Designing a minibinder for a Tenacibaculum lipocalin-like protein

The binder covers a surface of strands and adjoining loops, both hydrophobic and acidic, on a lipocalin-like domain-containing protein from Tenacibaculum. All structures and binding changes here are computed predictions, not observations.

Target sequence: MKNLLILCIAIITLGTSCSSNDEKNLDPLIGNWYKFSENKKEVNDCEKKTTLNFKENGDYSISLYEALTNGDCISDGMDTGKWANKGNNNYGIILAGDNFEVIQKITFGENSSSFTFTEKEEDGTTYTTTYKRK

Starting 93-residue binder: EKVPYRIFYPRGGFDSSRFSVEMSEEEQAEIVEEFFSNEEKVRKLLEKAPVEEEIVFKGVPLTVRFLLLADGKVKVRIIREDGKSAVVMVRLQ

Predicted starting complex, target first:
Amino acid sequence: MKNLLILCIAIITLGTSCSSNDEKNLDPLIGNWYKFSENKKEVNDCEKKTTLNFKENGDYSISLYEALTNGDCISDGMDTGKWANKGNNNYGIILAGDNFEVIQKITFGENSSSFTFTEKEEDGTTYTTTYKRK
Amino acid sequence: EKVPYRIFYPRGGFDSSRFSVEMSEEEQAEIVEEFFSNEEKVRKLLEKAPVEEEIVFKGVPLTVRFLLLADGKVKVRIIREDGKSAVVMVRLQ
Repeated sequence: MKNLLILCIAIITLGTSCSSNDEKNLDPLIGNWYKFSENKKEVNDCEKKTTLNFKENGDYSISLYEALTNGDCISDGMDTGKWANKGNNNYGIILAGDNFEVIQKITFGENSSSFTFTEKEEDGTTYTTTYKRK
Repeated sequence: EKVPYRIFYPRGGFDSSRFSVEMSEEEQAEIVEEFFSNEEKVRKLLEKAPVEEEIVFKGVPLTVRFLLLADGKVKVRIIREDGKSAVVMVRLQ
């Protein structure tokens, strides 16, 4: 009697499978990236240790580094999460343990060798960051 | 002898270290003000950086970590016992 449930599951499965798995054009975001510049000024060697990793399976990770006034370069921790292509050069990230998605528009450089994003601060100033492929 | 400072709340998704600690920006600012309330407190705090301070905020135990960055900004990480944290940047004016 309850064949509607089976039909709904089949329809959802077919649509999702066909659209997500039929053609593998590797997303240009996949890979390892290091922090290169902020507001078009190249960051120091310590800050270049800050890296992002985007895996084909949707895993995301970040390793943070900061240069201190005393000359030390220290790790400021690591985070993991999930990422997804949202279309129109928008990408979403959900960090592990969070219940919300952050969406960021990205501009890729030549041959996907870099990407750039821009954030607005509260006072209206813009903050532009560029990552380069490792 | 209040110290003029400005708080910045990073919102970038890709290289953001911001975690949800279920704490509003206003509550984060209250915590920062506890440490940046006057020149003497700020001087003592920054002489010890990198430093972690333990506090209890509205009944919740927190660790507040301070990094004095090479460009003079202070990175403030507010850390909950489960490891979730929020990050704000403080610039002395």

Each round mutates the parent, the best binder so far.

1. Say we engineer A70S into the binder: is the prediction a gain, a loss or no real change in binding? No real change, so the parent stays. Like alanine, serine in this loop rests against target Ala67 and shares a backbone hydrogen bond with it.

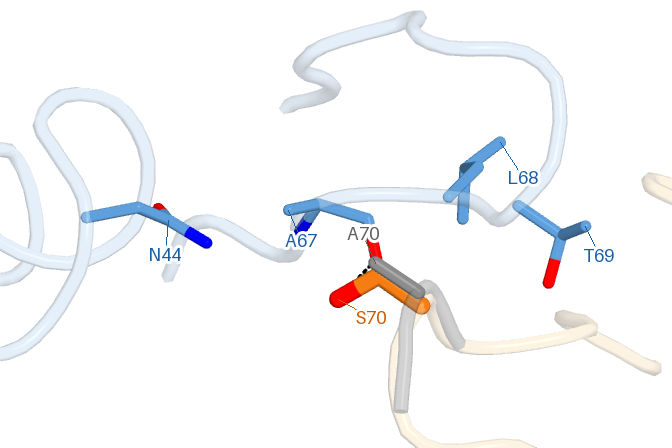
A70S near target Ala67, with the old side chain gray, the new one orange and target residues blue. Here and below, any dashes link polar atoms that lie close in one sampled model; a bond that most other predictions lack is treated as absent in the text.

2. Is the L67I+R77H variant a weaker or stronger partner for the target? Much weaker, the model suggests. Binder strand residue Leu67 lies against target Glu66, Leu68, Ile74 and Asp76, whereas isoleucine makes no lasting contact. On the next strand, histidine loses Arg77's salt bridge and hydrogen bond to target Asp76. Either loss could be responsible.

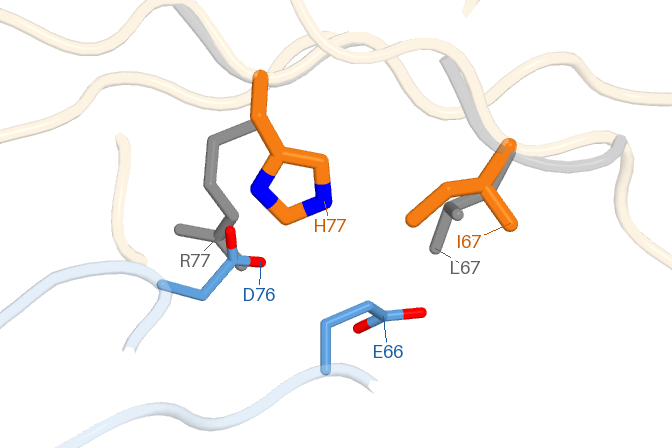
L67I+R77H near target Glu66 and Asp76, with the old binder laid onto the new pose.

3. Does predicted binding get worse or better with R6K? Most likely neither. Arg6, on the binder's first strand, forms a salt bridge with target Asp123 that lysine does not maintain, so this bridge seems dispensable.

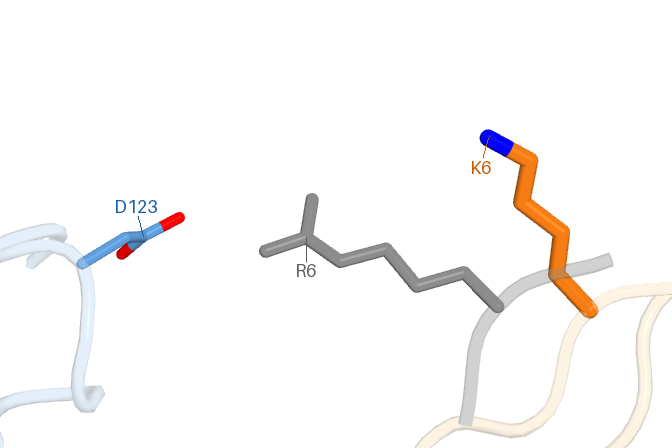
R6K beside target Asp123.

4. Compared with the parent, does L68M improve predicted binding? No, it is on a par. Methionine preserves this binder strand position's packing and backbone hydrogen bond with target Thr69, although neighboring Leu67 loses touch with target Glu66.

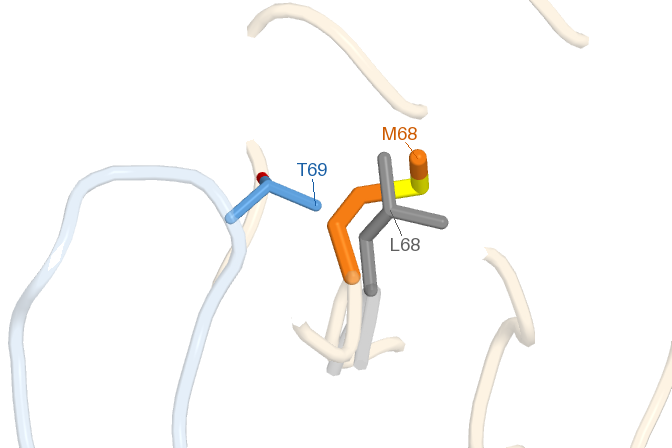
L68M beside target Thr69.

5. Say we introduce L68I: gain, loss or no real change? No real change is predicted. Branched isoleucine also keeps both interactions with target Thr69, suggesting some freedom in side-chain shape here.

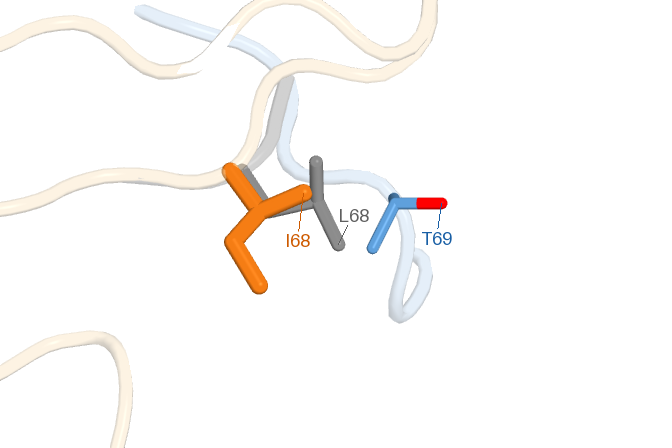
L68I beside target Thr69.

6. Is R6K+F19N a weaker or stronger partner? Neither, by prediction. The bridge to target Asp123 disappears again. Binder loop residue Phe19 only grazes target Leu95, Ala96 and Asp98, which may be why a polar asparagine without lasting contacts is tolerated.

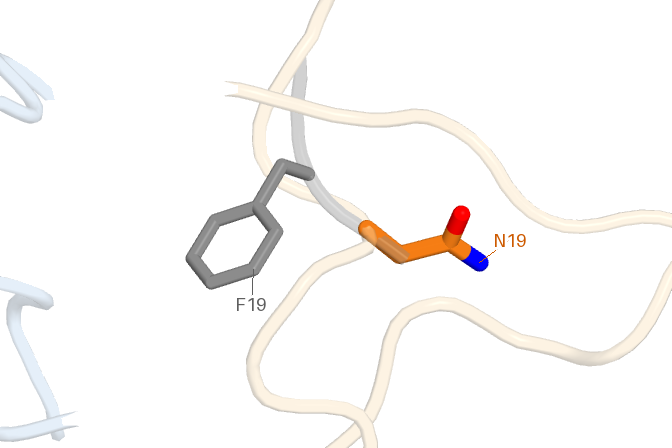
F19N, with the old binder laid onto the new pose and no target residue close enough to draw.

7. Is binding expected to get worse or better with L69Q? Far worse. Binder strand residue Leu69 presses against target Glu66, while glutamine merely brushes it and Glu47. Binder Ala70 and Lys75 also lose packing against target Ala67 and Asp76, respectively. A nonpolar side chain may be needed to seat this region.

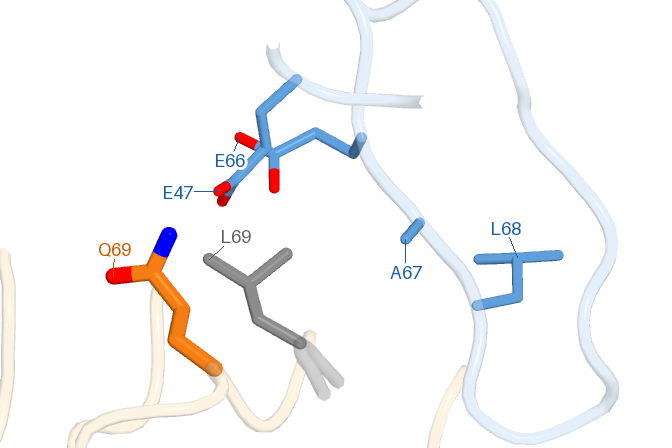
L69Q near target Glu47, Glu66, Ala67 and Leu68.

8. Does S16P+A70S improve on the parent? Yes, predicted binding improves, and this becomes the parent. Binder loop residue Ser16 hardly reaches target Ile62 and Leu95, but proline packs against both and Asp79. Binder Asp15 gains target Leu64 and leaves the like-charged Glu119, giving up a hydrogen bond to Tyr131. Since A70S alone is neutral and its contacts are unchanged, proline probably brings the benefit, adding nonpolar surface and stiffening the loop.

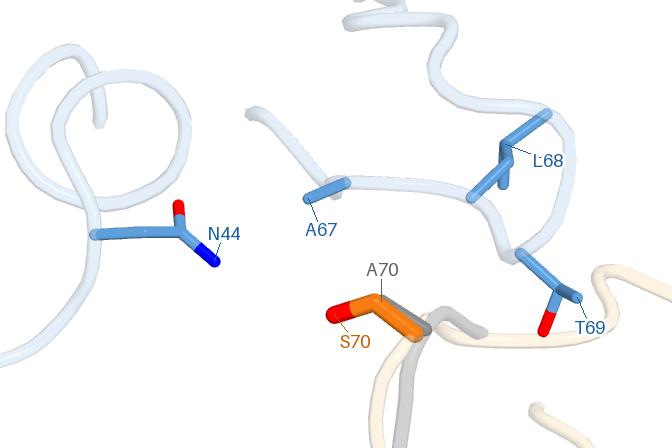
A70S near target Asn44, Ala67, Leu68 and Thr69.

9. Say we engineer in R11L+S70V: gain, loss or no real change? A large predicted loss. In the parent's loops, Arg11 makes a backbone hydrogen bond to target Glu119, and Ser70 makes one to target Ala67. The variant cannot be placed reliably on the target, so its contacts are unknown and neither mutation can be singled out.

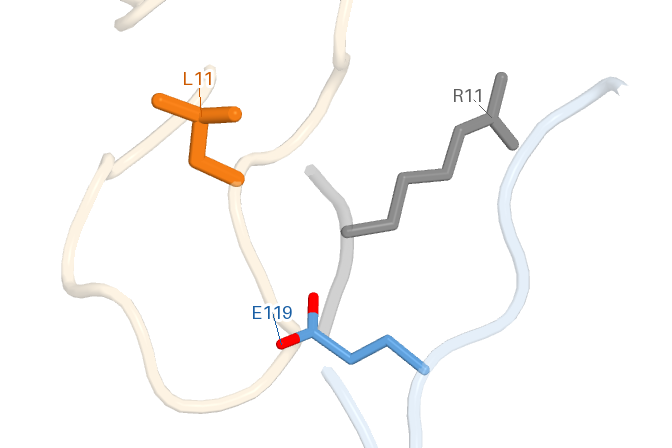
R11L near target Glu119, with the variant laid onto the earlier design's pose.

10. Is the F14M variant a weaker or stronger partner? Stronger in the model, and it becomes the parent. Binder loop residue Phe14 occupies a hydrophobic pocket including target Leu52, Phe54, Ile93, Phe115 and Phe117. Methionine keeps these contacts and the backbone hydrogen bond to target Tyr60, while packing less with Tyr60 and Ile106. Binder Pro16 shifts from target Ile62 and Asp79 toward Tyr60. Methionine's flexibility may let the loop settle better, though the contacts alone do not explain the gain.

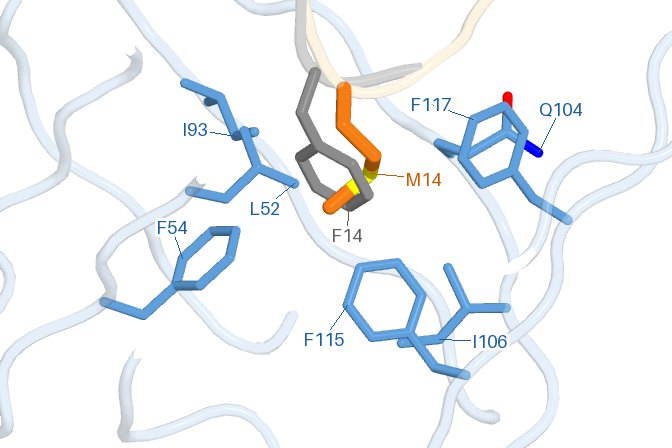
F14M among target Leu52, Phe54, Ile93, Gln104, Ile106, Phe115 and Phe117.

11. Does predicted binding get worse or better with K48N? Most likely neither. This position on the binder's second helix has no lasting target contact as lysine or asparagine, so its charge seems to matter little.

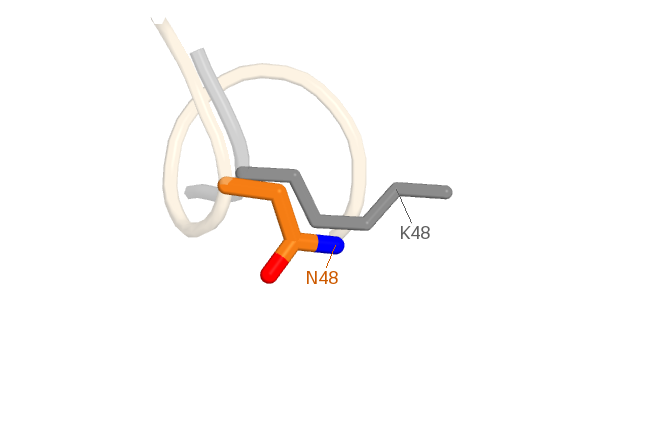
K48N, with no target residue close enough to draw.

12. Compared with the parent, does P50L improve binding? Yes, by prediction, making it the new parent. Both residues, on the binder's second strand, contact target Leu68. With leucine, binder Ala49 joins that contact, Lys48's backbone hydrogen-bonds to target Asn70, and Ser20 gains a hydrogen bond to target Asp98. Removing proline's constraint may let the neighboring backbone fit more closely.

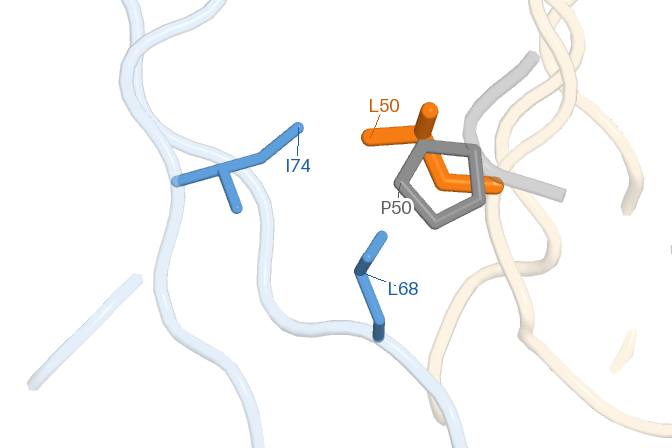
P50L near target Leu68 and Ile74.

13. Say we introduce P10K: gain, loss or no real change? A predicted loss. Binder loop residue Pro10 scarcely meets target Glu119, while lysine lies against target Tyr127. However, binder Met14 loses target Phe54, and Pro16 loses target Tyr60 and Ile93. Pro10 may serve mainly to hold the loop in shape.

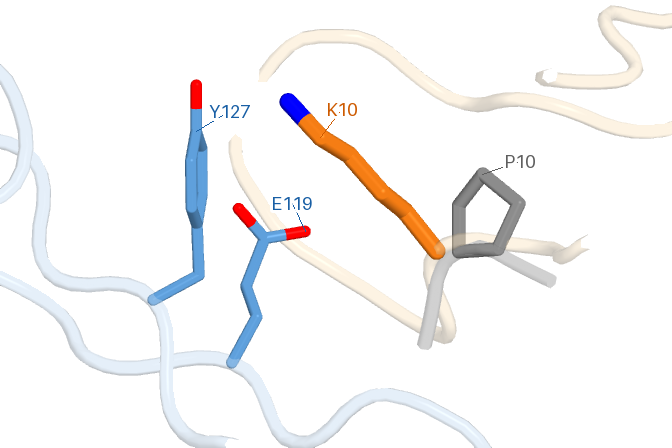
P10K near target Glu119 and Tyr127.

14. Is L68F a weaker or stronger partner? Far weaker, as modelled. Phenylalanine keeps the backbone hydrogen bond to target Thr69 but loses the packing that leucine, methionine and isoleucine all provide. Binder Asp71 also nears the like-charged target Glu47. The rigid ring is probably too bulky here.

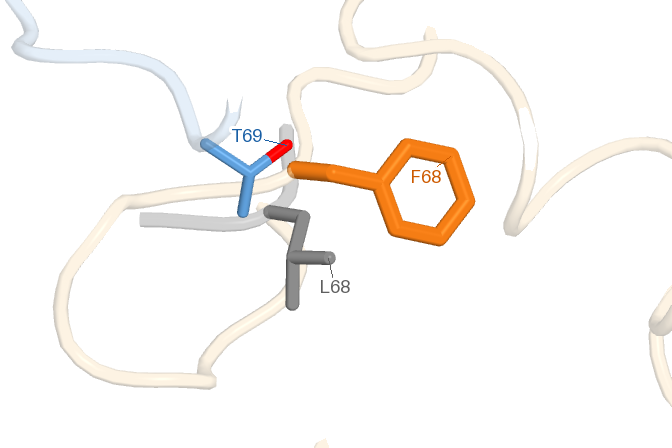
L68F beside target Thr69.

15. Is binding expected to get worse or better with R11K? Most likely neither. In this parent, loop residue Arg11 only skims target Glu119 and Lys120. Lysine does likewise, also brushing Glu122, and preserves the positive charge near these acidic residues.

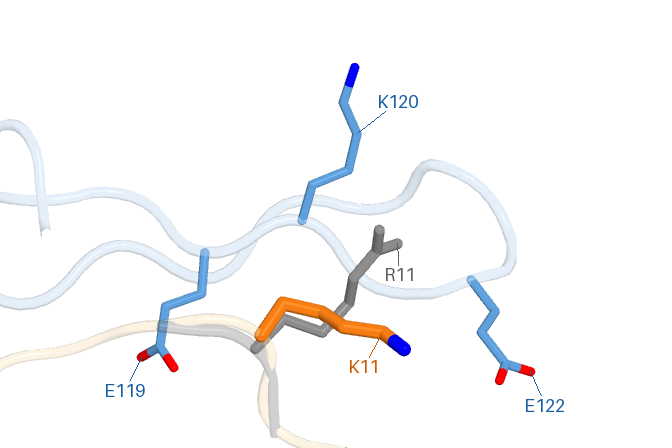
R11K near target Glu119, Lys120 and Glu122.

16. Does P16Y improve on the parent? No, predicted binding declines. Binder Pro16 nestles against target Tyr60, Ile93, Leu95 and Val102. Tyrosine keeps only the last two and adds a hydrogen bond to target Asp98, while binder Asp15 loses target Ile62 and Leu64. Compact proline seems to fit this patch better than either a large aromatic residue or polar serine.

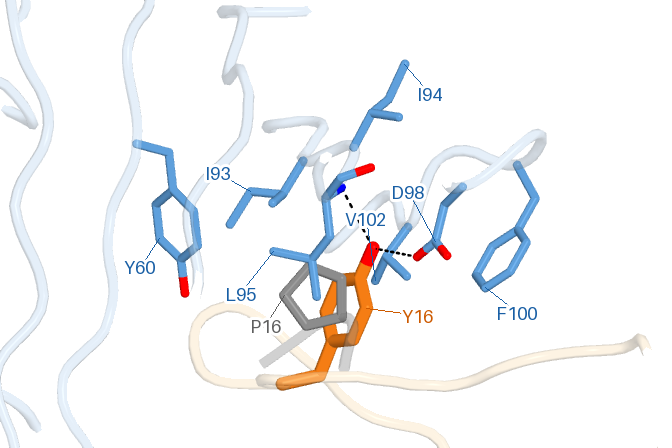
P16Y near target Tyr60, Ile93, Leu95, Asp98 and Val102.

17. Say we engineer in S17D: gain, loss or no real change? A predicted loss. Binder loop residue Ser17 lightly touches target Leu64, Asp79 and Leu95. Aspartate brings a negative charge close to target Asp76, and repulsion may displace the loop. Binder Gly12 and Gly13 gain backbone hydrogen bonds to target Glu119, but Gly13 loses its bond to target Gln104, and Asp15 loses target Ile62 and Leu64.

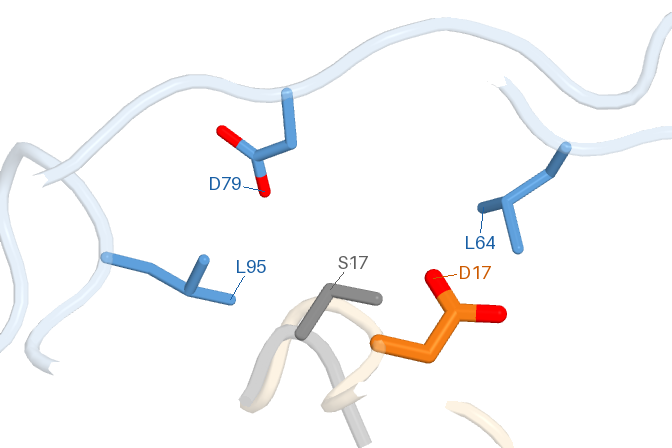
S17D near target Leu64, Asp79 and Leu95.

The best design comes from round 12 and carries F14M+S16P+P50L+A70S. It is predicted to bind far better than the start, with a confidently modelled interface.

Final sequence: EKVPYRIFYPRGGMDPSRFSVEMSEEEQAEIVEEFFSNEEKVRKLLEKALVEEEIVFKGVPLTVRFLLLSDGKVKVRIIREDGKSAVVMVRLQ

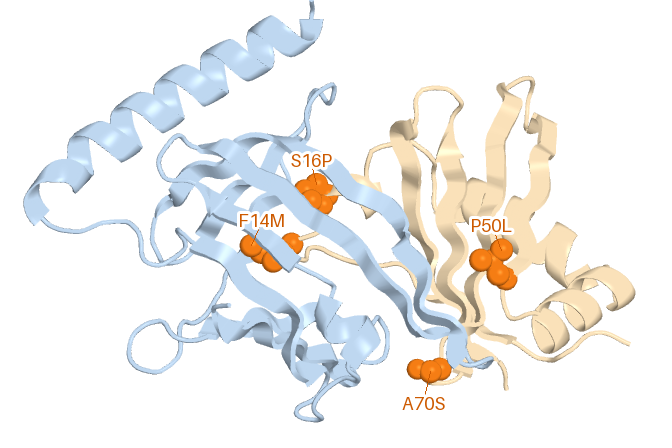
The final complex, with the target pale blue, the binder pale orange and side chains that differ from the start as orange spheres.

The predictions favor a binder anchored in two regions. In the loop, they prefer flexible, hydrophobic Met14 in the pocket around target Phe54 and Phe117, compact Pro16 against target Tyr60 and Leu95, and Pro10 as a likely support.

Along the binder's strands, they favor Leu50 and Leu67 against target Leu68, a nonaromatic hydrophobic residue at 68 beside target Thr69, and Leu69 against target Glu66. Backbone hydrogen bonds from binder positions 68 and 70 line this region, while positively charged Arg65, Lys75 and Arg77 pair with target Asp76.

Binder positions 6, 11, 19, 48 and 70 tolerate at least one substitution. The predictions argue against the aromatic replacements tried at 16 and 68, lysine at 10, polar glutamine at 69 and a negative charge at 17. They also disfavor L67I+R77H and R11L+S70V, though the responsible mutation in each pair remains unknown.